# Designing a minibinder against thiopurine S-methyltransferase

The binder covers a surface of thiopurine S-methyltransferase from Actinomycetes that is built mostly from loops and helices, with nonpolar patches among charged side chains. All structures and outcomes here are computed predictions, untested by experiment.

Target sequence: MSTIPRVETQFWIDSWQEGGSKTSFHLPSVHPHARLLAEQGLLDDANVLVPLCGKSADLLFFAAHARSVVGVELVDQAIEEFVADNGLTPERPRPGVLTVGNLTILHRDLFELTRDDVGQVDLVYDRAALIAFPEDMRPQYVAAVTALTSPGTWYFVNTLEYEPALPSPPFSVGPERIAEYFGAEFEVDHLLAEPRPEHRMVEKFGLTSLVEHGFLLRRFR

Starting binder, 86 residues: MEDYSTEELKELVKEGNREGALEYVIEFVEYFANPDDYLDDDEAWDEVMELFSEIAEVIQGMSKENDRLRFQLVQAMVYAFIDLFL

Backbone model:
Amino acid sequence: MSTIPRVETQFWIDSWQEGGSKTSFHLPSVHPHARLLAEQGLLDDANVLVPLCGKSADLLFFAAHARSVVGVELVDQAIEEFVADNGLTPERPRPGVLTVGNLTILHRDLFELTRDDVGQVDLVYDRAALIAFPEDMRPQYVAAVTALTSPGTWYFVNTLEYEPALPSPPFSVGPERIAEYFGAEFEVDHLLAEPRPEHRMVEKFGLTSLVEHGFLLRRFR
Amino acid sequence: MEDYSTEELKELVKEGNREGALEYVIEFVEYFANPDDYLDDDEAWDEVMELFSEIAEVIQGMSKENDRLRFQLVQAMVYAFIDLFL
Repeated sequence: MSTIPRVETQFWIDSWQEGGSKTSFHLPSVHPHARLLAEQGLLDDANVLVPLCGKSADLLFFAAHARSVVGVELVDQAIEEFVADNGLTPERPRPGVLTVGNLTILHRDLFELTRDDVGQVDLVYDRAALIAFPEDMRPQYVAAVTALTSPGTWYFVNTLEYEPALPSPPFSVGPERIAEYFGAEFEVDHLLAEPRPEHRMVEKFGLTSLVEHGFLLRRFR
Repeated sequence: MEDYSTEELKELVKEGNREGALEYVIEFVEYFANPDDYLDDDEAWDEVMELFSEIAEVIQGMSKENDRLRFQLVQAMVYAFIDLFL
């Protein structure tokens, strides 16, 4: 039961209110789907895993609202920029591990991780990760992340579905593919299907449509 | 945009030089991750997007016997497109 108490969550909130970089929680840089998960109570006392986390502002939002956050990132520059952009003073308790309060970033290959590396996972937040993989690689990616979880784990995945499909990431991934990738092990709830005609990709690539999806999954086996 | 050619990446992959191929993509991603130089210049944008697409095609065409490297290259590419598209 050790873990990070609620006082550390207030530390993040207070830190965000006291400095320039702290006001980024006040700005729209945190994705609405991350805010939705908090509103639904899915972050309450949750250990959150964020695969391929980059330097996402969502990490700090999760740190302020969840019990713990583990991000995984292969590119050292993404981690260094995250630290610098947010004015953080991290600890580096061992090679490939960076910590700031209840946030841990693992500078690691996601496919080399085990449950011991990430600890208990109550929620996976998958934005930008699944849709980075070519179609033939997605089943192995899903299997790798699922192996870090247990029955009862929540898994939220954000995707884009657009026409015409592009041959490069981020790839178009619709609800039929989500059912295919996850349906054997997860109950699938298609929470959100939000048309985004204003999305940058629509104009830049001449897309005829783009829908942003949110799927909430619950592992049953 | 400098003469950043995917022919070097193709050779590194063909030679089985895993560390070199990964370093190539990471260097591209680090360079690419500063999009302010490209966002308001349509020609520069088109050049960067063409290179990005070429790297993505190399990754997609890799032999499955290189699965570990192929998965690592995809992981490195995520950083490049988050700021631009997501």

Each candidate modifies the current lead, initially this starting binder, and is compared with it. Target residues are labelled as such; all others are the binder's.

## Candidate 1

According to the prediction, Leu39→Tyr/Gln60→Trp/Val74→Ala makes the binder worse at holding the target. In helix 3, Trp60 gains packing but gives up a hydrogen bond to the backbone of target Pro167. In helix 4, the smaller Ala74 no longer reaches target Ala132 and Met137. These losses may outweigh loop residue Tyr39's new contact with target Lys204.

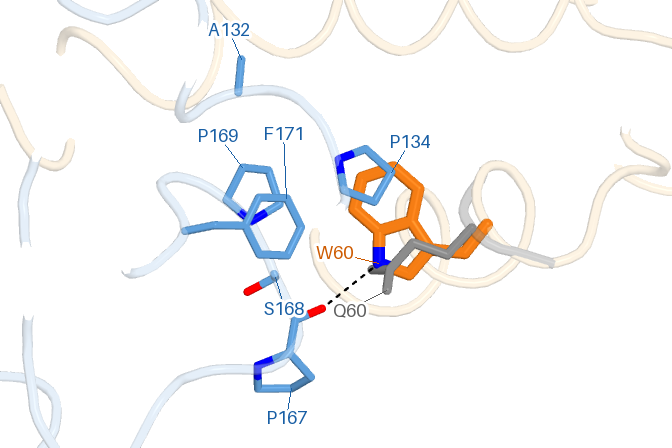
Gln60→Trp near target Pro134, Pro167 and Phe171, with the old side chain gray, the new one orange and target residues blue. Dashes in these pictures mark polar contacts in a single prediction; only those that persist from model to model count as bonds in the text.

## Candidate 2

With Phe71→Ile/Gln75→Asn/Leu84→Asp, all in helix 4, the modelled complex seems far more loosely bound. In the current lead, Gln75 hydrogen-bonds to target Asp109 and the backbone of target Leu110. Asparagine may be too short for this, but the candidate cannot be placed reliably, so its contacts are unknown.

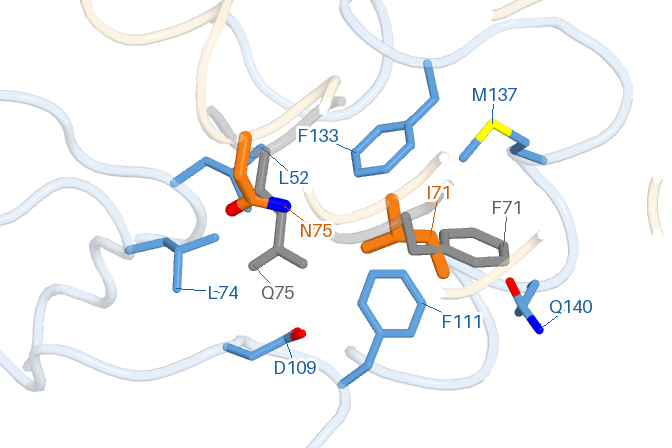
Gln75→Asn/Phe71→Ile with target Asp109, Phe111 and Met137.

## Candidate 3

Asp67→Ser/Phe71→Met is expected to leave binding about as is. Asp67 only grazes the target to begin with. Met71 keeps the packing against target Phe111 and Met137 while losing target Phe133 and Gln140, suggesting that an aromatic ring is dispensable here. The current lead stays.

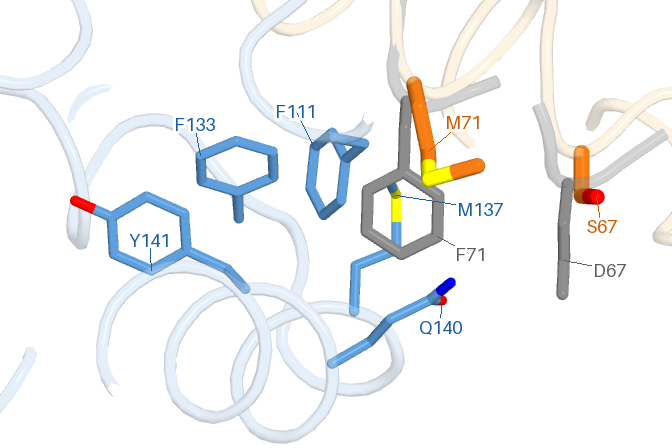
Phe71→Met/Asp67→Ser near target Phe111, Met137 and Gln140.

## Candidate 4

For the Phe52→Tyr/Arg70→Phe/Ala76→Leu variant, predicted binding strength shrinks sharply. Tyr52 in helix 3 keeps its predecessor's contacts, but Phe70 forfeits the salt bridge to target Asp136. Leu76 presses against target Gly54, Val75 and Ala78, and the binder sits differently, perhaps to accommodate that bulk.

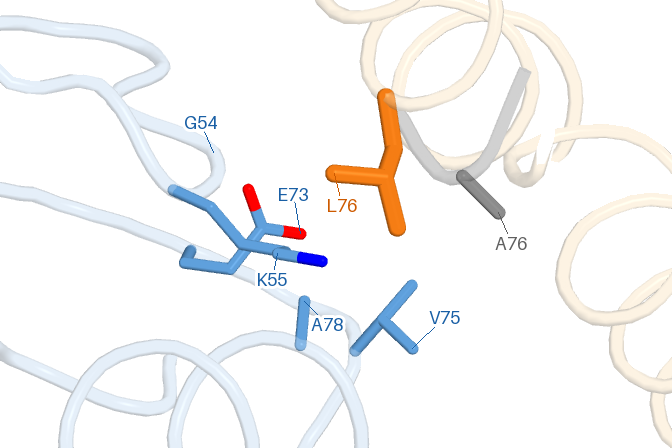
Ala76→Leu near target Gly54, Val75 and Ala78, with the old binder laid onto the new pose.

## Candidate 5

In the prediction, Phe52→Met/Arg70→Tyr/Tyr79→Ser seems to hurt binding badly. Met52 leaves target Ser168 and Pro169, and Tyr70 reduces the salt bridge with target Asp136 to a hydrogen bond. In helix 4, Ser79 bonds to target Glu73 instead of target Glu81 and loses the ring's packing. Each loss may contribute.

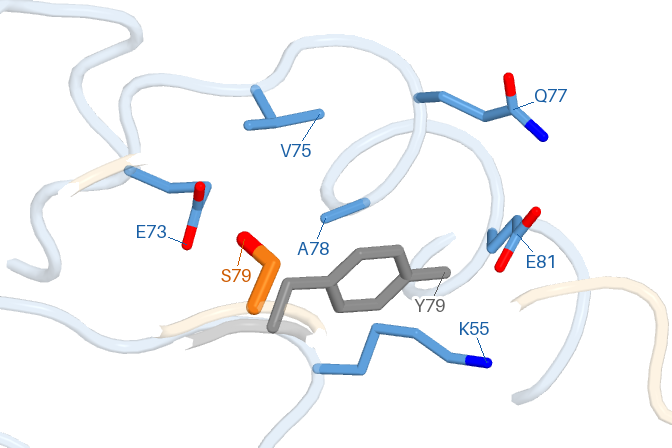
Tyr79→Ser among target Lys55, Glu73, Ala78 and Glu81.

## Candidate 6

With Phe71→Ile/Gln75→Arg in place, computed binding is far weaker than for the current lead. No trustworthy arrangement emerges to explain why. Long, charged arginine may fit poorly where Gln75 nestles against target Leu52, Leu74 and Phe111, but Ile71, shared with candidate 2, could also be responsible.

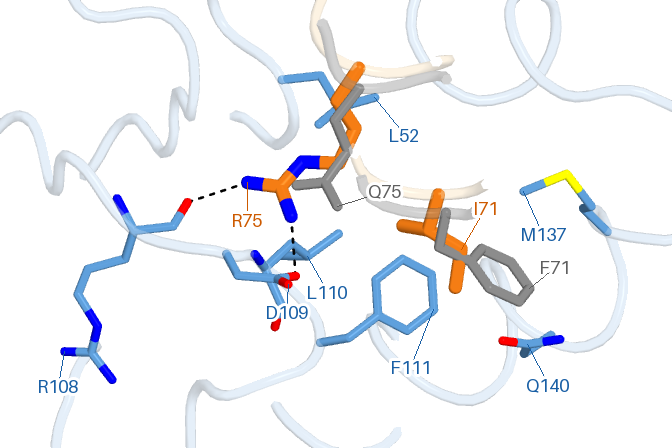
Gln75→Arg/Phe71→Ile with target Leu52, Asp109 and Phe111.

## Candidate 7

According to the prediction, Tyr79→Leu/Asp83→Trp/Leu84→Met makes the binder no better or worse at holding the target. The hydrogen bonds to target Glu81 and Arg200 disappear, and Trp83 replaces a salt bridge to target Lys55 with packing. Leu79 still covers target Val75 and Ala78, so nonpolar bulk may be what matters there. These substitutions are not kept.

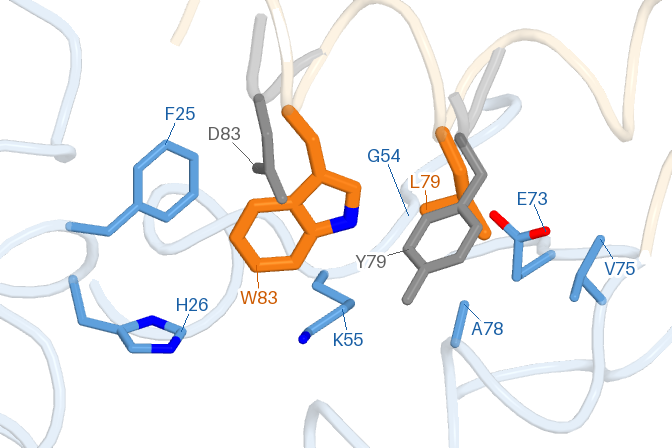
Tyr79→Leu/Asp83→Trp near target Lys55, Val75 and Ala78.

## Candidate 8

With Gln72→Phe/Gln75→Glu/Tyr79→Phe, the modelled complex seems more loosely bound. Both glutamines' hydrogen bonds to target Asp109 vanish, as does Tyr79's to target Glu81. Glu75 retains glutamine's packing and its bond to the target backbone, but puts a negative charge beside target Asp109, which probably repels it.

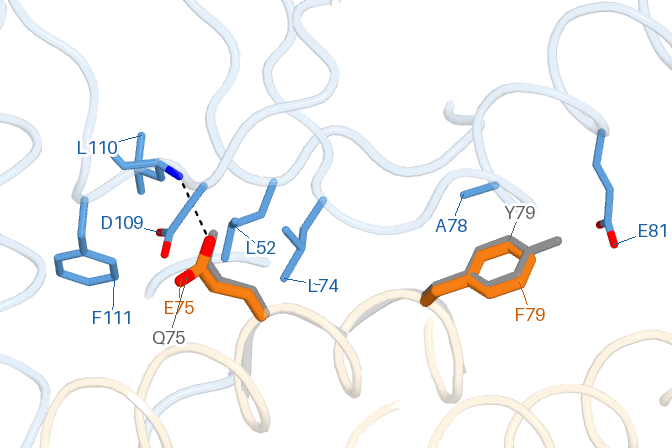
Gln75→Glu/Tyr79→Phe near target Glu81, Asp109 and Leu110.

## Candidate 9

Trp45→Gln/Phe71→Trp/Phe81→Arg is expected to weaken binding. Trp71 keeps phenylalanine's partners, while Gln45 in helix 3 only brushes target Lys204. In helix 4, Arg81 largely abandons target Ala128, Ala132, Pro169 and Pro170, a nonpolar patch that presumably suits a charge poorly.

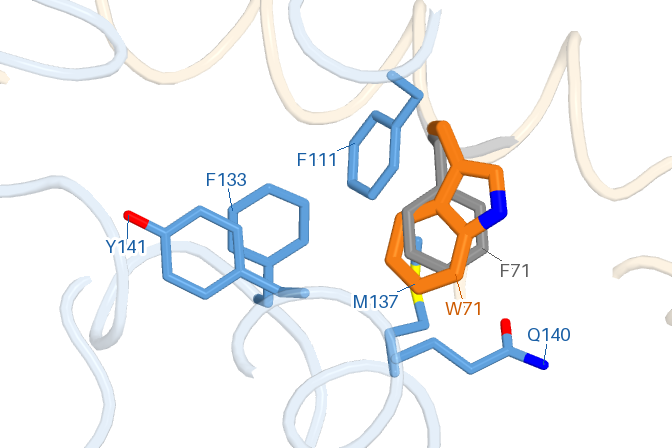
Phe71→Trp beside target Phe111, Phe133, Met137 and Gln140.

## Candidate 10

For the Phe81→Met/Ile82→Gln variant, predicted binding strength grows. Flexible Met81 covers the same nonpolar patch as phenylalanine. Gln82 still rests against target Ala128 and adds a hydrogen bond to the backbone of target Leu52, which isoleucine's side chain cannot make. That bond may explain the gain, though neither substitution is tested alone. This becomes the current lead.

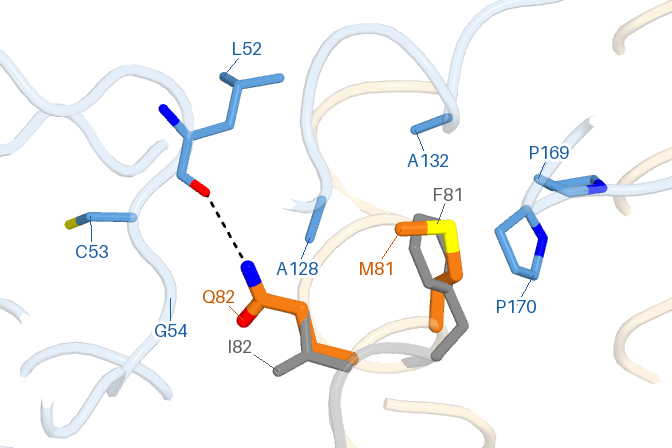
Phe81→Met/Ile82→Gln near target Leu52, Ala128 and Pro170.

## Candidate 11

As modelled, Glu30→Asp/Gln60→Ala/Leu86→Asp seems to hurt binding. The shorter Asp30 in helix 2 nearly loses target Gln77, and Ala60 loses target Phe171 and the hydrogen bond to target Pro167. At the chain's end, Asp86 trades packing against target Ala128 for a salt bridge to target Arg127, apparently insufficient compensation.

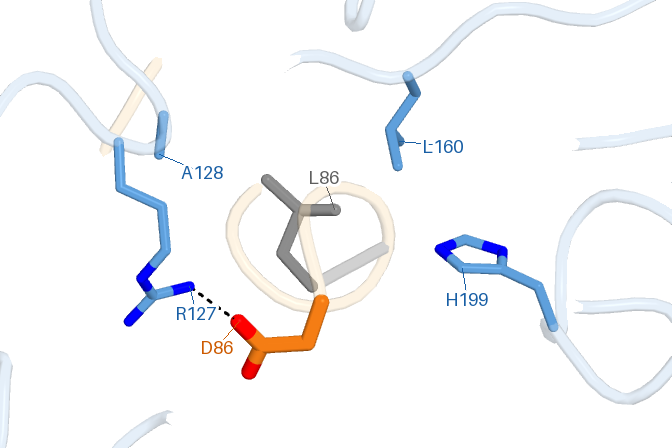
Leu86→Asp near target Arg127 and Ala128.

## Candidate 12

With Ala33→Val/Arg68→Lys/Phe71→Gln in place, predicted binding is stronger than for the current lead. In helix 4, Lys68 keeps arginine's salt bridge to target Glu112 and adds another to target Asp109. Gln71 still lies against target Phe111 and Met137 and now hydrogen-bonds to target Gln140. These polar contacts are plausible causes, since loop residue Val33 merely skims target Gln77. All three substitutions carry forward.

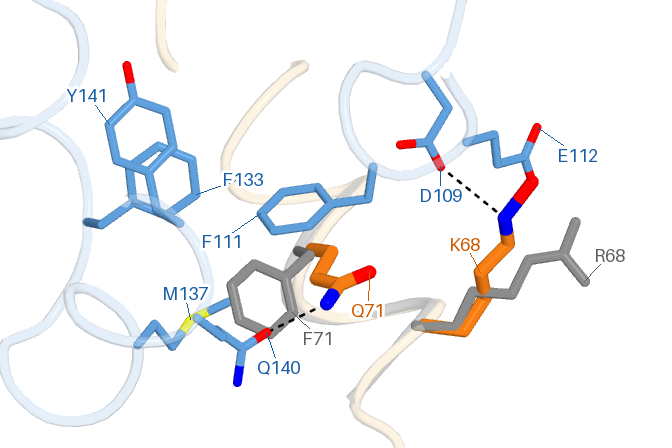
Phe71→Gln/Arg68→Lys near target Asp109, Glu112 and Gln140.

## Candidate 13

According to the prediction, Asn34→Asp/Asp83→Ala leaves the binder about as good at holding the target. Loop position 34 has no lasting contact either way, and Asp83 hardly reaches target Lys55 in the current lead, so there seems little to lose. Neither substitution is kept.

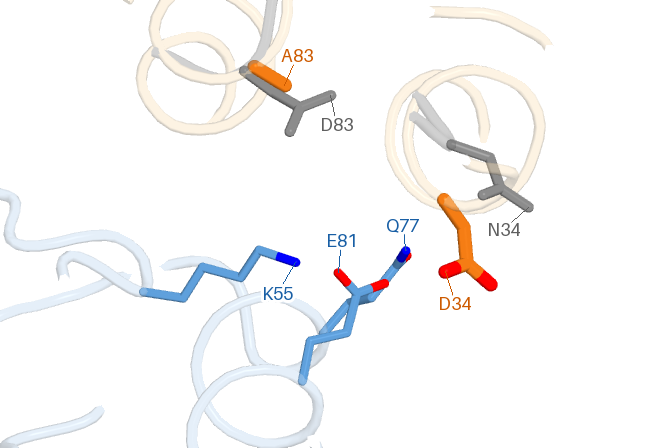
Asn34→Asp/Asp83→Ala with target Lys55, Gln77 and Glu81.

## Candidate 14

With Phe32→Gly/Phe85→Tyr, the modelled complex seems much more loosely bound. At the end of helix 4, Tyr85 shifts from target Met201 and Phe205 toward target Ala128 and Ile131, perhaps because its hydroxyl suits the original nonpolar site poorly. Position 32 makes no stable target contact, but glycine could destabilize helix 2.

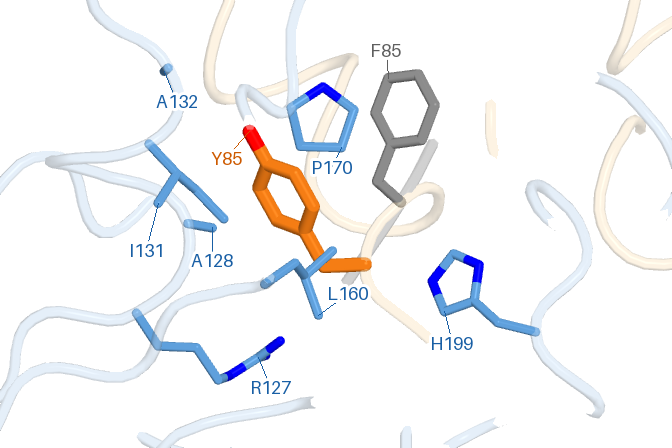
Phe85→Tyr near target Ala128, Ile131 and Pro170, with the old binder laid onto the new pose.

## Candidate 15

Ala56→Val/Lys64→Arg/Gln72→Trp is expected to weaken binding. Val56 in helix 3 adds contact with target Ser168, loop residue Arg64 gains a salt bridge to target Asp136, and Trp72 still hydrogen-bonds to target Asp109. These contacts do not explain the decline; losses elsewhere, including Asp46's salt bridge to target Lys204, might.

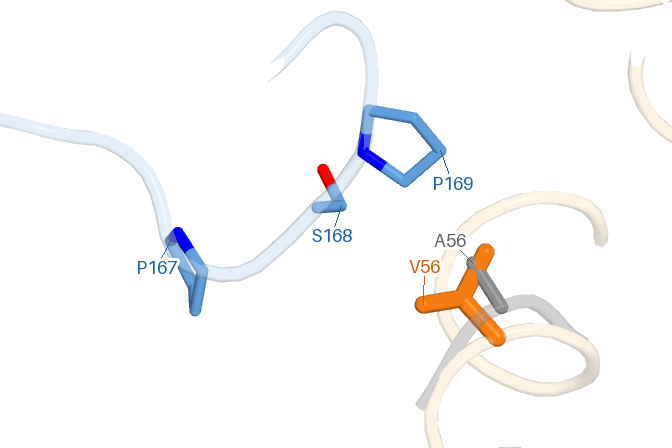
Ala56→Val beside target Pro167, Ser168 and Pro169.

## Candidate 16

For the Gln71→Arg/Met81→Phe/Phe85→Tyr variant, computed binding strength shrinks greatly. Arg71 and Tyr85 keep their predecessors' partners, while Phe81 loses target Ile131. Lys68 also loses its salt bridge to target Asp109, but such modest changes hardly account for so large a drop.

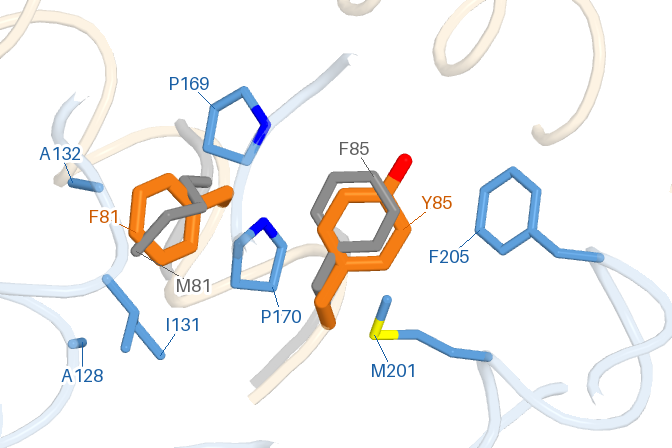
Met81→Phe/Phe85→Tyr near target Ile131, Pro170, Met201 and Phe205.

## What the predictions favor

The best design overall is candidate 12, which carries Ala33→Val/Arg68→Lys/Phe71→Gln/Phe81→Met/Ile82→Gln. It is predicted to bind better than the start, with a confidently modelled interface.

Final sequence: MEDYSTEELKELVKEGNREGALEYVIEFVEYFVNPDDYLDDDEAWDEVMELFSEIAEVIQGMSKENDKLRQQLVQAMVYAMQDLFL

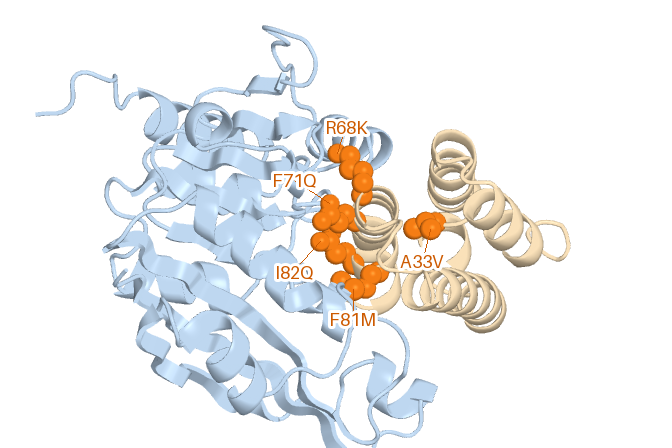
The final complex, with the target pale blue, the binder pale orange and side chains that differ from the start as orange spheres.

Helix 4 carries most of the interface. Because substitutions always come in groups, individual preferences are inferences. The predictions favor nonpolar side chains at Val74, Val78, Met81 and Phe85, facing target Leu52, Ala132, Pro170 and their neighbors. They favor glutamines that both pack and hydrogen-bond at positions 71, 75 and 82, and at 60 in helix 3. Positive charges at 68 and 70 complement target Asp109, Glu112 and Asp136, while position 79 appears to need bulk, whether tyrosine or leucine.

The predictions argue against replacing Gln60, Arg70 or Gln75, shrinking Val74, enlarging Ala76, or putting arginine at 81 or tyrosine at 85.